# Exploring a minibinder's interface with a cytidyltransferase-like protein

The surface covered by this binder was a patchwork of loops and helices, offering exposed hydrophobic side chains, accessible backbone groups and several histidines and lysines. It belonged to a cytidyltransferase-like domain-containing protein from Candidatus Doudnabacteria.

Target sequence: MKKVMVFGVFDLLHPGHISFLKQAKKLGNYLIVSIARDVNVKKTKGFSPVFSEKLRLKHVKDLKIAKKVILGALKNPMDHIQKEKPDVIALGYDQRDYIKNLKVQLHRNGLKTKVVRLKAFRPDRFKSSIMRKKRNN

The 65-residue minibinder met that surface with its second and third helices and the loop between them.

Starting sequence: MTLEEEFFRLLEKMSKSKNPKLRKFAKWVLKYGKKNFDEVTLKRIVNDLKQAIEYWEALEELEAQ

Structures and outcomes alike were computed rather than measured, with each change in binding reflecting how a prediction judged that variant's interface. In each round, a script mutated the best binder so far, called the parent.

## Round 1: Gln51Glu

Gln51Glu came out ahead in the prediction and was kept. On the binder's third helix, glutamine had hydrogen-bonded to target His14, whereas glutamate only grazed His14 and Pro123. Binder Leu62 also lost contact with target Phe126, so the contacts did not explain the gain.

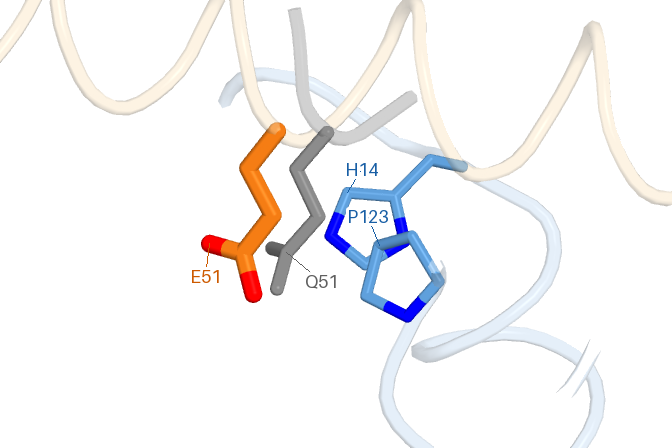
Gln51Glu is shown by target His14 and Pro123, with the old side chain gray, the new one orange and target residues blue. Throughout, dashed lines are the polar contacts of just the one model drawn; only those that persist from model to model count as bonds in the text.

## Round 2: Glu54Ile

Glu54Ile ranked lower, and the parent stayed. Both side chains at this third-helix position rested against target Pro123, and binder Tyr55 gained a hydrogen bond to the backbone of target Arg122. The contacts left the decline unexplained, though removing a negative charge near a basic stretch of the target may have mattered.

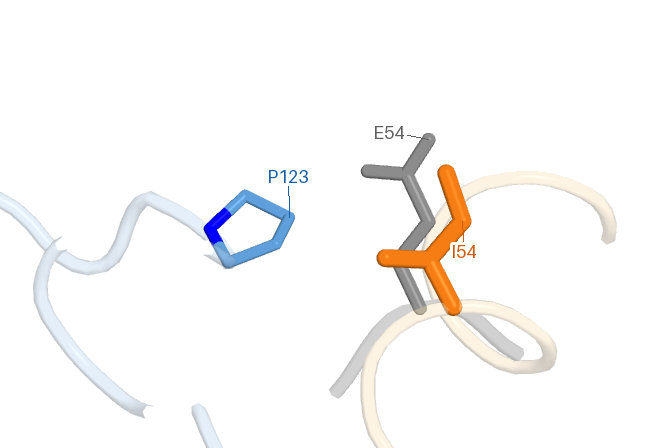
Glu54Ile is shown beside target Pro123.

## Round 3: Trp28Glu/Thr41Ser/Arg44Gln

With Trp28Glu/Thr41Ser/Arg44Gln, predicted affinity increased, and all three were carried forward. On the second helix, Glu28 kept tryptophan's contacts with target Phe51 and His59 and added a hydrogen bond to that histidine. On the third, Ser41 and Gln44 still lay against target Phe47, and serine, which shares threonine's hydroxyl, preserved the hydrogen bond to the backbone of target Ser48. No single mutation could be credited.

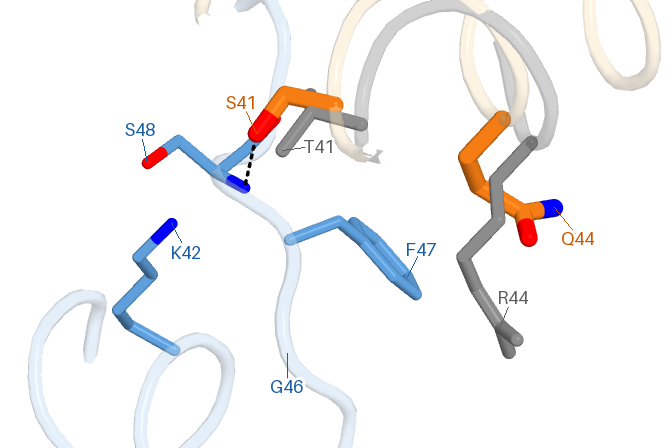
Thr41Ser and Arg44Gln are shown with target Lys42, Gly46, Phe47 and Ser48.

## Round 4: Trp56Tyr/Ala58Glu/Leu62Glu

Trp56Tyr/Ala58Glu/Leu62Glu, all on the third helix, fell far behind in the prediction and was dropped. Tyr56 retained contact with target His14 and Pro15. Glu58 traded alanine's contact with target Phe126 for a salt bridge to Arg122, which binder Glu62 merely brushed. Meanwhile, binder Glu54 and Tyr55 came away from target Pro123, and Tyr55 lost its hydrogen bond to the backbone of target Phe121. The salt bridge may have come at the expense of the helix's seating.

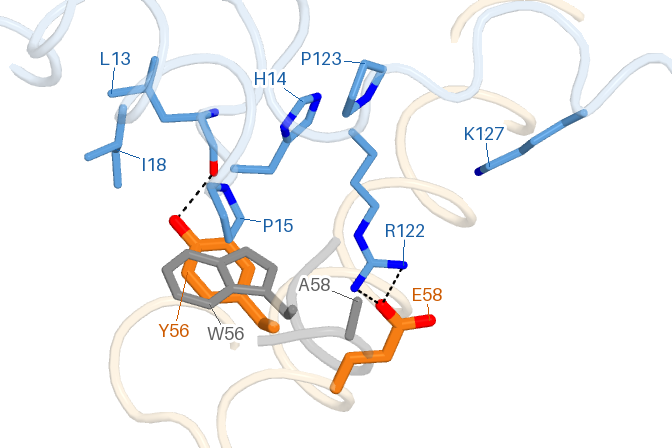
Trp56Tyr and Ala58Glu are shown with target residues including His14, Pro15, Arg122 and Pro123.

## Round 5: Ile45Ala

Ile45Ala ranked higher and became part of the parent. Isoleucine on the third helix had leaned on target Val50, while alanine scarcely reached Val50 or Leu12. However, binder Lys34 now nestled against Val50, and binder Glu51 hydrogen-bonded to target His14. The smaller side chain perhaps let the rest of the interface settle closer.

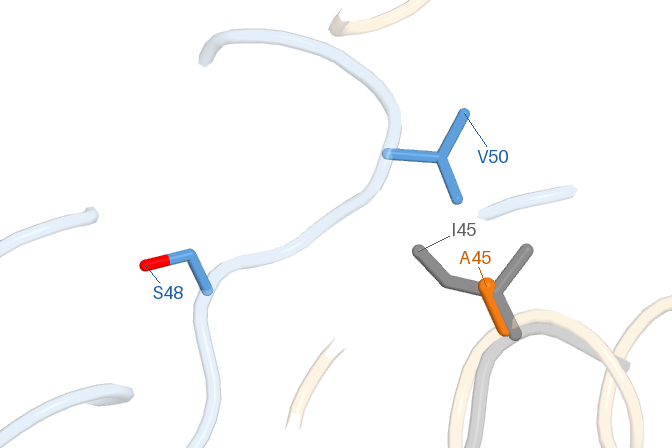
Ile45Ala is shown near target Ser48 and Val50.

## Round 6: Glu28Val

Glu28Val left predicted affinity about the same and was not kept. Valine on the second helix still touched target Phe51 but gave up the contact and hydrogen bond with His59, which suggested that this bond was dispensable.

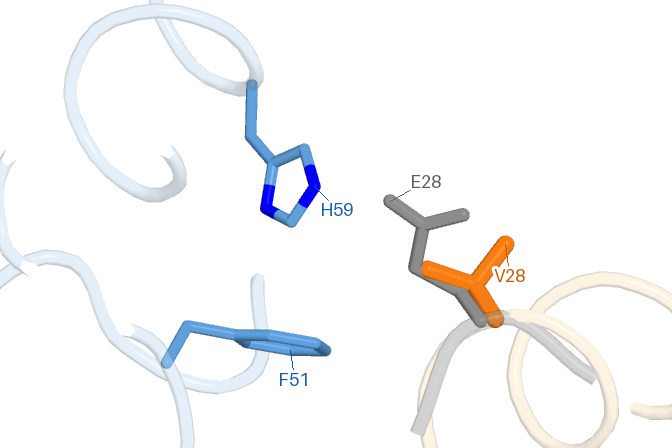
Glu28Val is shown with target Phe51 and His59.

## Round 7: Val29Ala/Ser41His/Leu59Ile

Val29Ala/Ser41His/Leu59Ile ranked far lower and was discarded. In the parent, Val29 on the second helix met target Phe51. On the third, Ser41 met target Phe47 and Ser48, and Leu59 met target Pro15. The variant could not be placed reliably on the target, so its contacts were unknown. A histidine ring may have been too bulky where serine and threonine had fitted, but any of the mutations could have contributed.

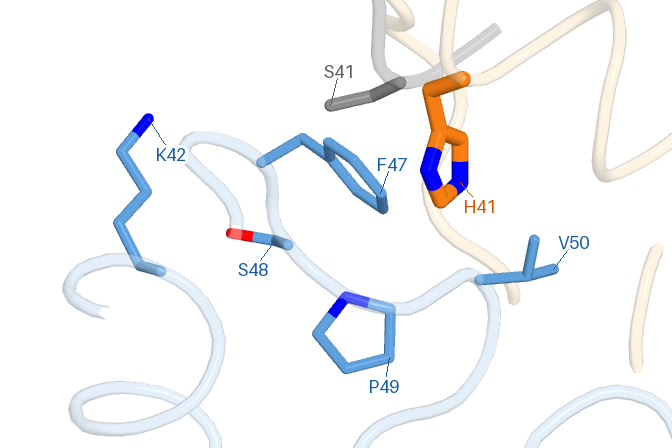
Ser41His is shown with target Lys42, Phe47, Ser48, Pro49 and Val50.

## Round 8: Phe8Glu

Phe8Glu came out roughly level in the prediction, leaving the parent in place. Neither residue at this first-helix position made a consistent contact with the target, which probably explained why so large a chemical change mattered so little.

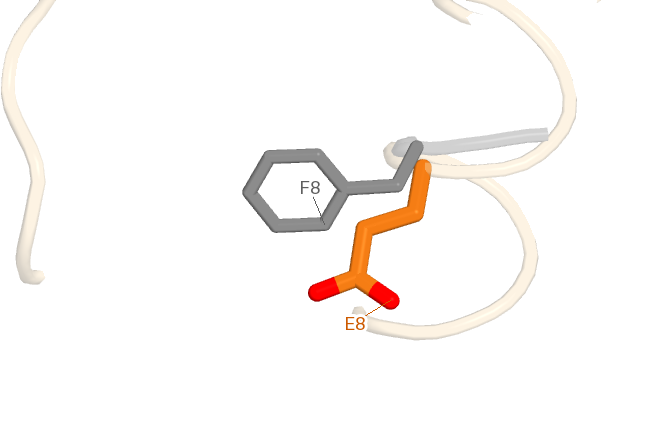
Phe8Glu is shown with no target residue close enough to draw.

## Round 9: Asp38Gln

Asp38Gln sharply decreased predicted affinity and was rejected. Aspartate in the binder's loop had formed a salt bridge with target Lys42, which neutral glutamine hardly touched. Binder Ser41, Glu51 and Ala58 also lost interactions with target Ser48, His14 and Lys127, respectively. The charge pair seemed to help position the binder well beyond the loop.

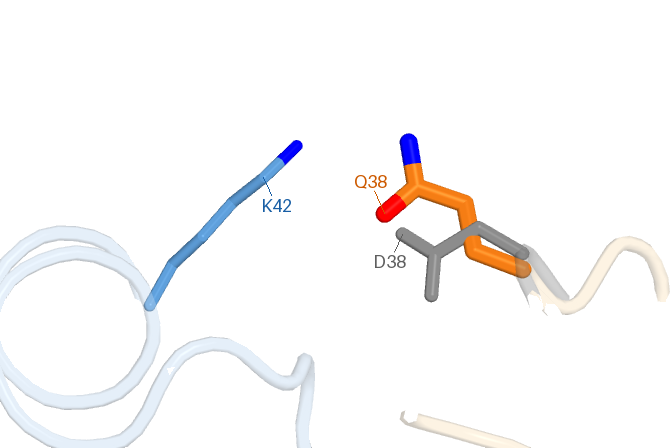
Asp38Gln is shown beside target Lys42.

## Round 10: Leu62Trp

Leu62Trp ranked about even with the parent, which was retained. Near the end of the third helix, tryptophan exchanged leucine's contact with target Ile130 for Phe126 and Met131. Binder Glu51 gained packing against target His14, but binder Glu61 lost its salt bridge to target Lys127, so gains and losses may have cancelled.

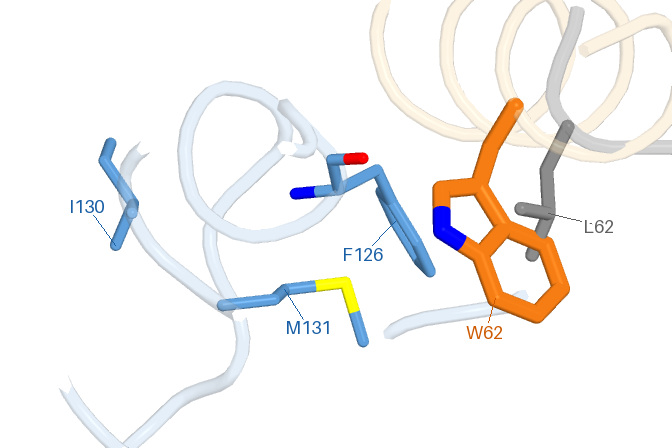
Leu62Trp is shown with target Phe126, Ile130 and Met131.

## Round 11: Leu62Met

With Leu62Met, predicted affinity held steady, and leucine stayed. The flexible methionine reached target Phe126 instead of Ile130, while binder Ala58 lost touch with target Lys127. One hydrophobic partner apparently served about as well as another.

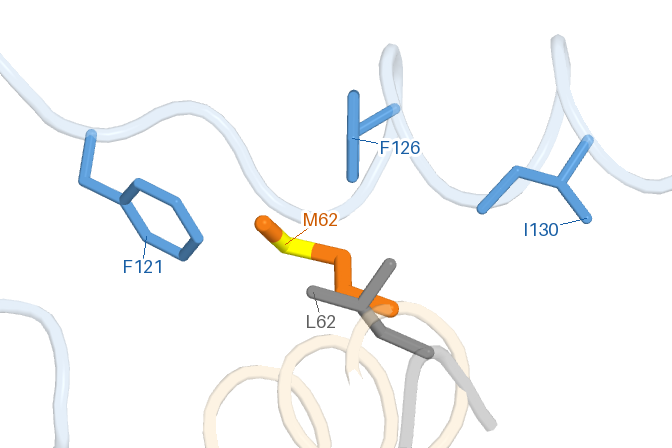
Leu62Met is shown with target Phe121, Phe126 and Ile130.

## Round 12: Asp38His

Asp38His came out far behind in the prediction and was set aside. The salt bridge to target Lys42 disappeared, histidine found no lasting partner, and binder Lys34 in the same loop left target Ser48. Like glutamine, histidine lacks a negative charge, which strengthened the inference that charge mattered here.

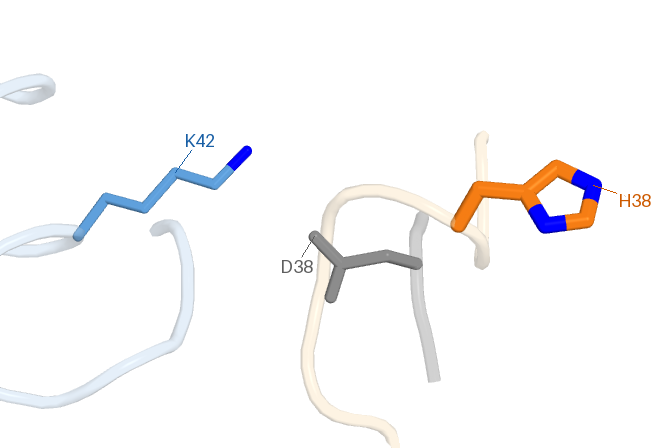
Asp38His is shown beside target Lys42.

## Round 13: Leu62Tyr

Leu62Tyr made no appreciable difference to the ranking and was not adopted. Tyrosine lay against target Phe126 rather than Ile130, and binder Glu61 lost its salt bridge with target Lys127. This end of the helix appeared to accept various large, mostly nonpolar side chains.

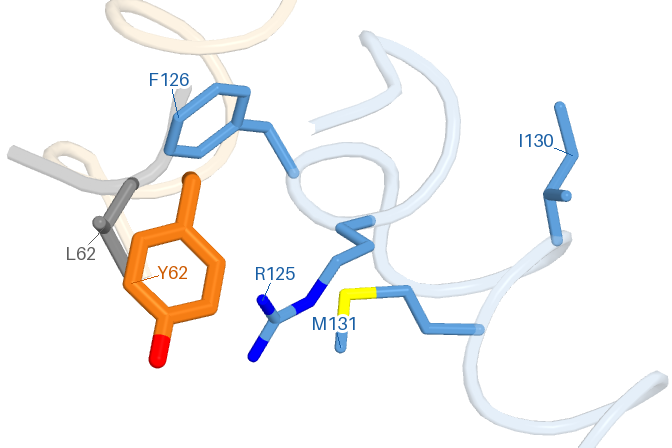
Leu62Tyr is shown with target Arg125, Phe126, Ile130 and Met131.

## Round 14: Ala58Glu/Leu59Ser/Leu62Pro

Ala58Glu/Leu59Ser/Leu62Pro decreased predicted affinity, so the parent stood. Where alanine had touched target Lys127, Glu58 met Pro123 and Arg125, hydrogen-bonding to the latter's backbone. Ser59 only skimmed target Pro15, Pro62 lost leucine's contact with target Ile130, and binder Glu61 lost its salt bridge. Reduced hydrophobic contact and proline's tendency to disrupt helices were both plausible causes.

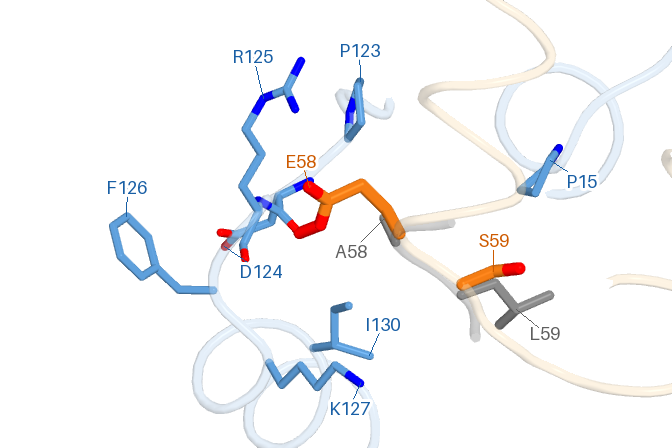
Ala58Glu and Leu59Ser are shown with target residues including Pro15, Pro123, Arg125 and Lys127.

## Round 15: Asp48Asn/Ala58Pro/Leu62Lys

Asp48Asn/Ala58Pro/Leu62Lys ranked much lower and was not kept. Asn48 removed a like-charge pairing with target Asp11 but loosened contact with Leu12. Pro58 left target Lys127 and just grazed Arg125, while Lys62 found no replacement for target Ile130. Binder Glu51, Glu54 and Glu61 also lost interactions. Proline may have distorted the third helix, although its effect could not be separated from the others.

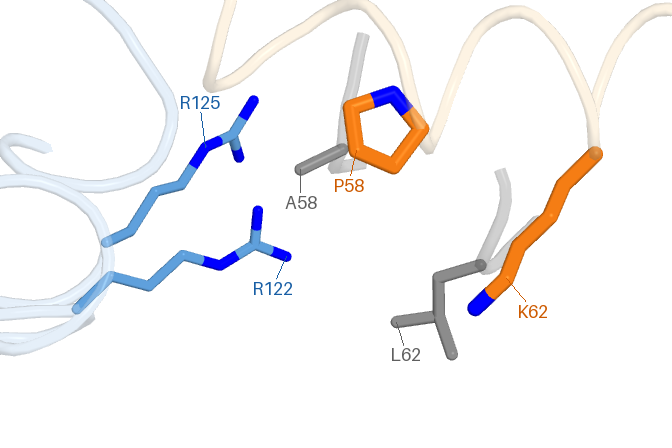
Ala58Pro and Leu62Lys are shown near target Arg122 and Arg125, with the old binder laid onto the new pose.

## Round 16: Phe25Met

Phe25Met increased predicted affinity and was carried forward. Methionine on the second helix rested on target Leu12, as phenylalanine had. Elsewhere, binder Val29 and Glu51 gained packing against target Val50 and His14, respectively, and binder Trp56 hydrogen-bonded to the backbone of target Leu13, although binder Glu28 lost packing against target His59. Replacing a rigid ring with a flexible chain may have allowed a closer overall fit.

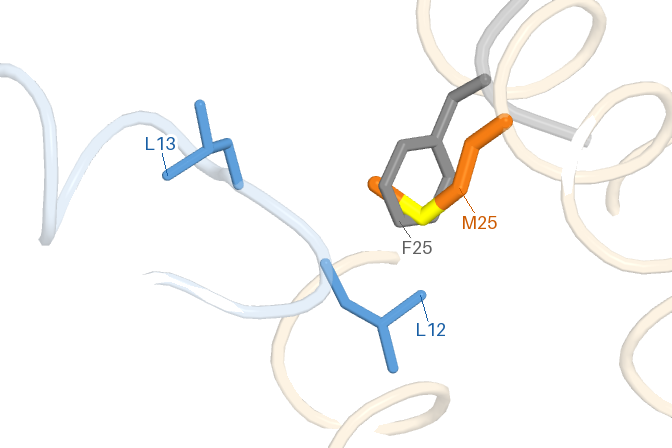
Phe25Met is shown with target Leu12 and Leu13.

## Round 17: Lys34Arg

Lys34Arg essentially tied with the parent in the prediction, and lysine stayed. Arginine preserved the loop's contact with target Ser48 and its backbone-to-backbone hydrogen bond with Val50, adding packing against Val50 and a hydrogen bond to the backbone of Pro49. Binder Leu62, however, parted from target Lys127 and Met131, possibly offsetting those gains.

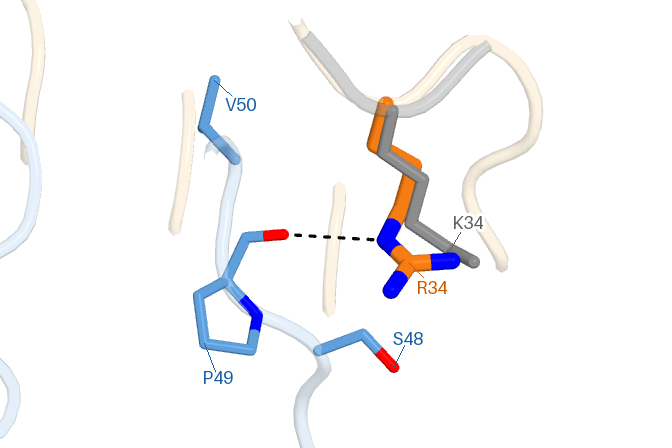
Lys34Arg is shown with target Ser48, Pro49 and Val50.

## The final design and what the target wanted

The best design came from round 16 and carried Phe25Met/Trp28Glu/Thr41Ser/Arg44Gln/Ile45Ala/Gln51Glu. It ranked far higher than the start, with a confidently predicted interface.

Final sequence: MTLEEEFFRLLEKMSKSKNPKLRKMAKEVLKYGKKNFDEVSLKQAVNDLKEAIEYWEALEELEAQ

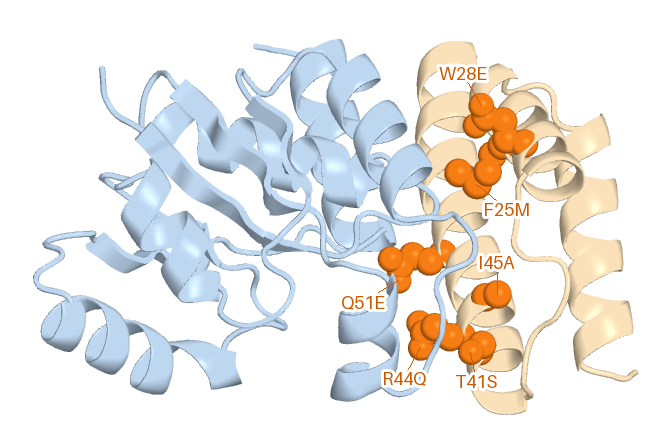
The final complex is shown with the target pale blue, the binder pale orange and side chains that differ from the start as orange spheres.

In the binder's loop, the predictions most clearly favored a negative charge at position 38, facing target Lys42. Nearby, the backbone at position 34 and a small hydroxyl side chain at 41 hydrogen-bonded to the target's backbone. Less bulk was favored at two hydrophobic positions, with alanine preferred to isoleucine at 45 and methionine to phenylalanine at 25.

Along the third helix, the predictions favored glutamate at 51 and 54. The binder's aromatic Tyr55 and Trp56, together with Leu59, covered the patch around target His14 and Pro15, though none was mutated alone. Position 62 accepted several large hydrophobic residues, while the single mutations at 8, 28 and 34 made little difference.

The predictions argued against neutralizing Asp38 or putting isoleucine at 54. Less specifically, they disfavored combinations that placed histidine at 41, or charged residues or proline at 58 and 62, where the best design kept a small alanine and a hydrophobic leucine.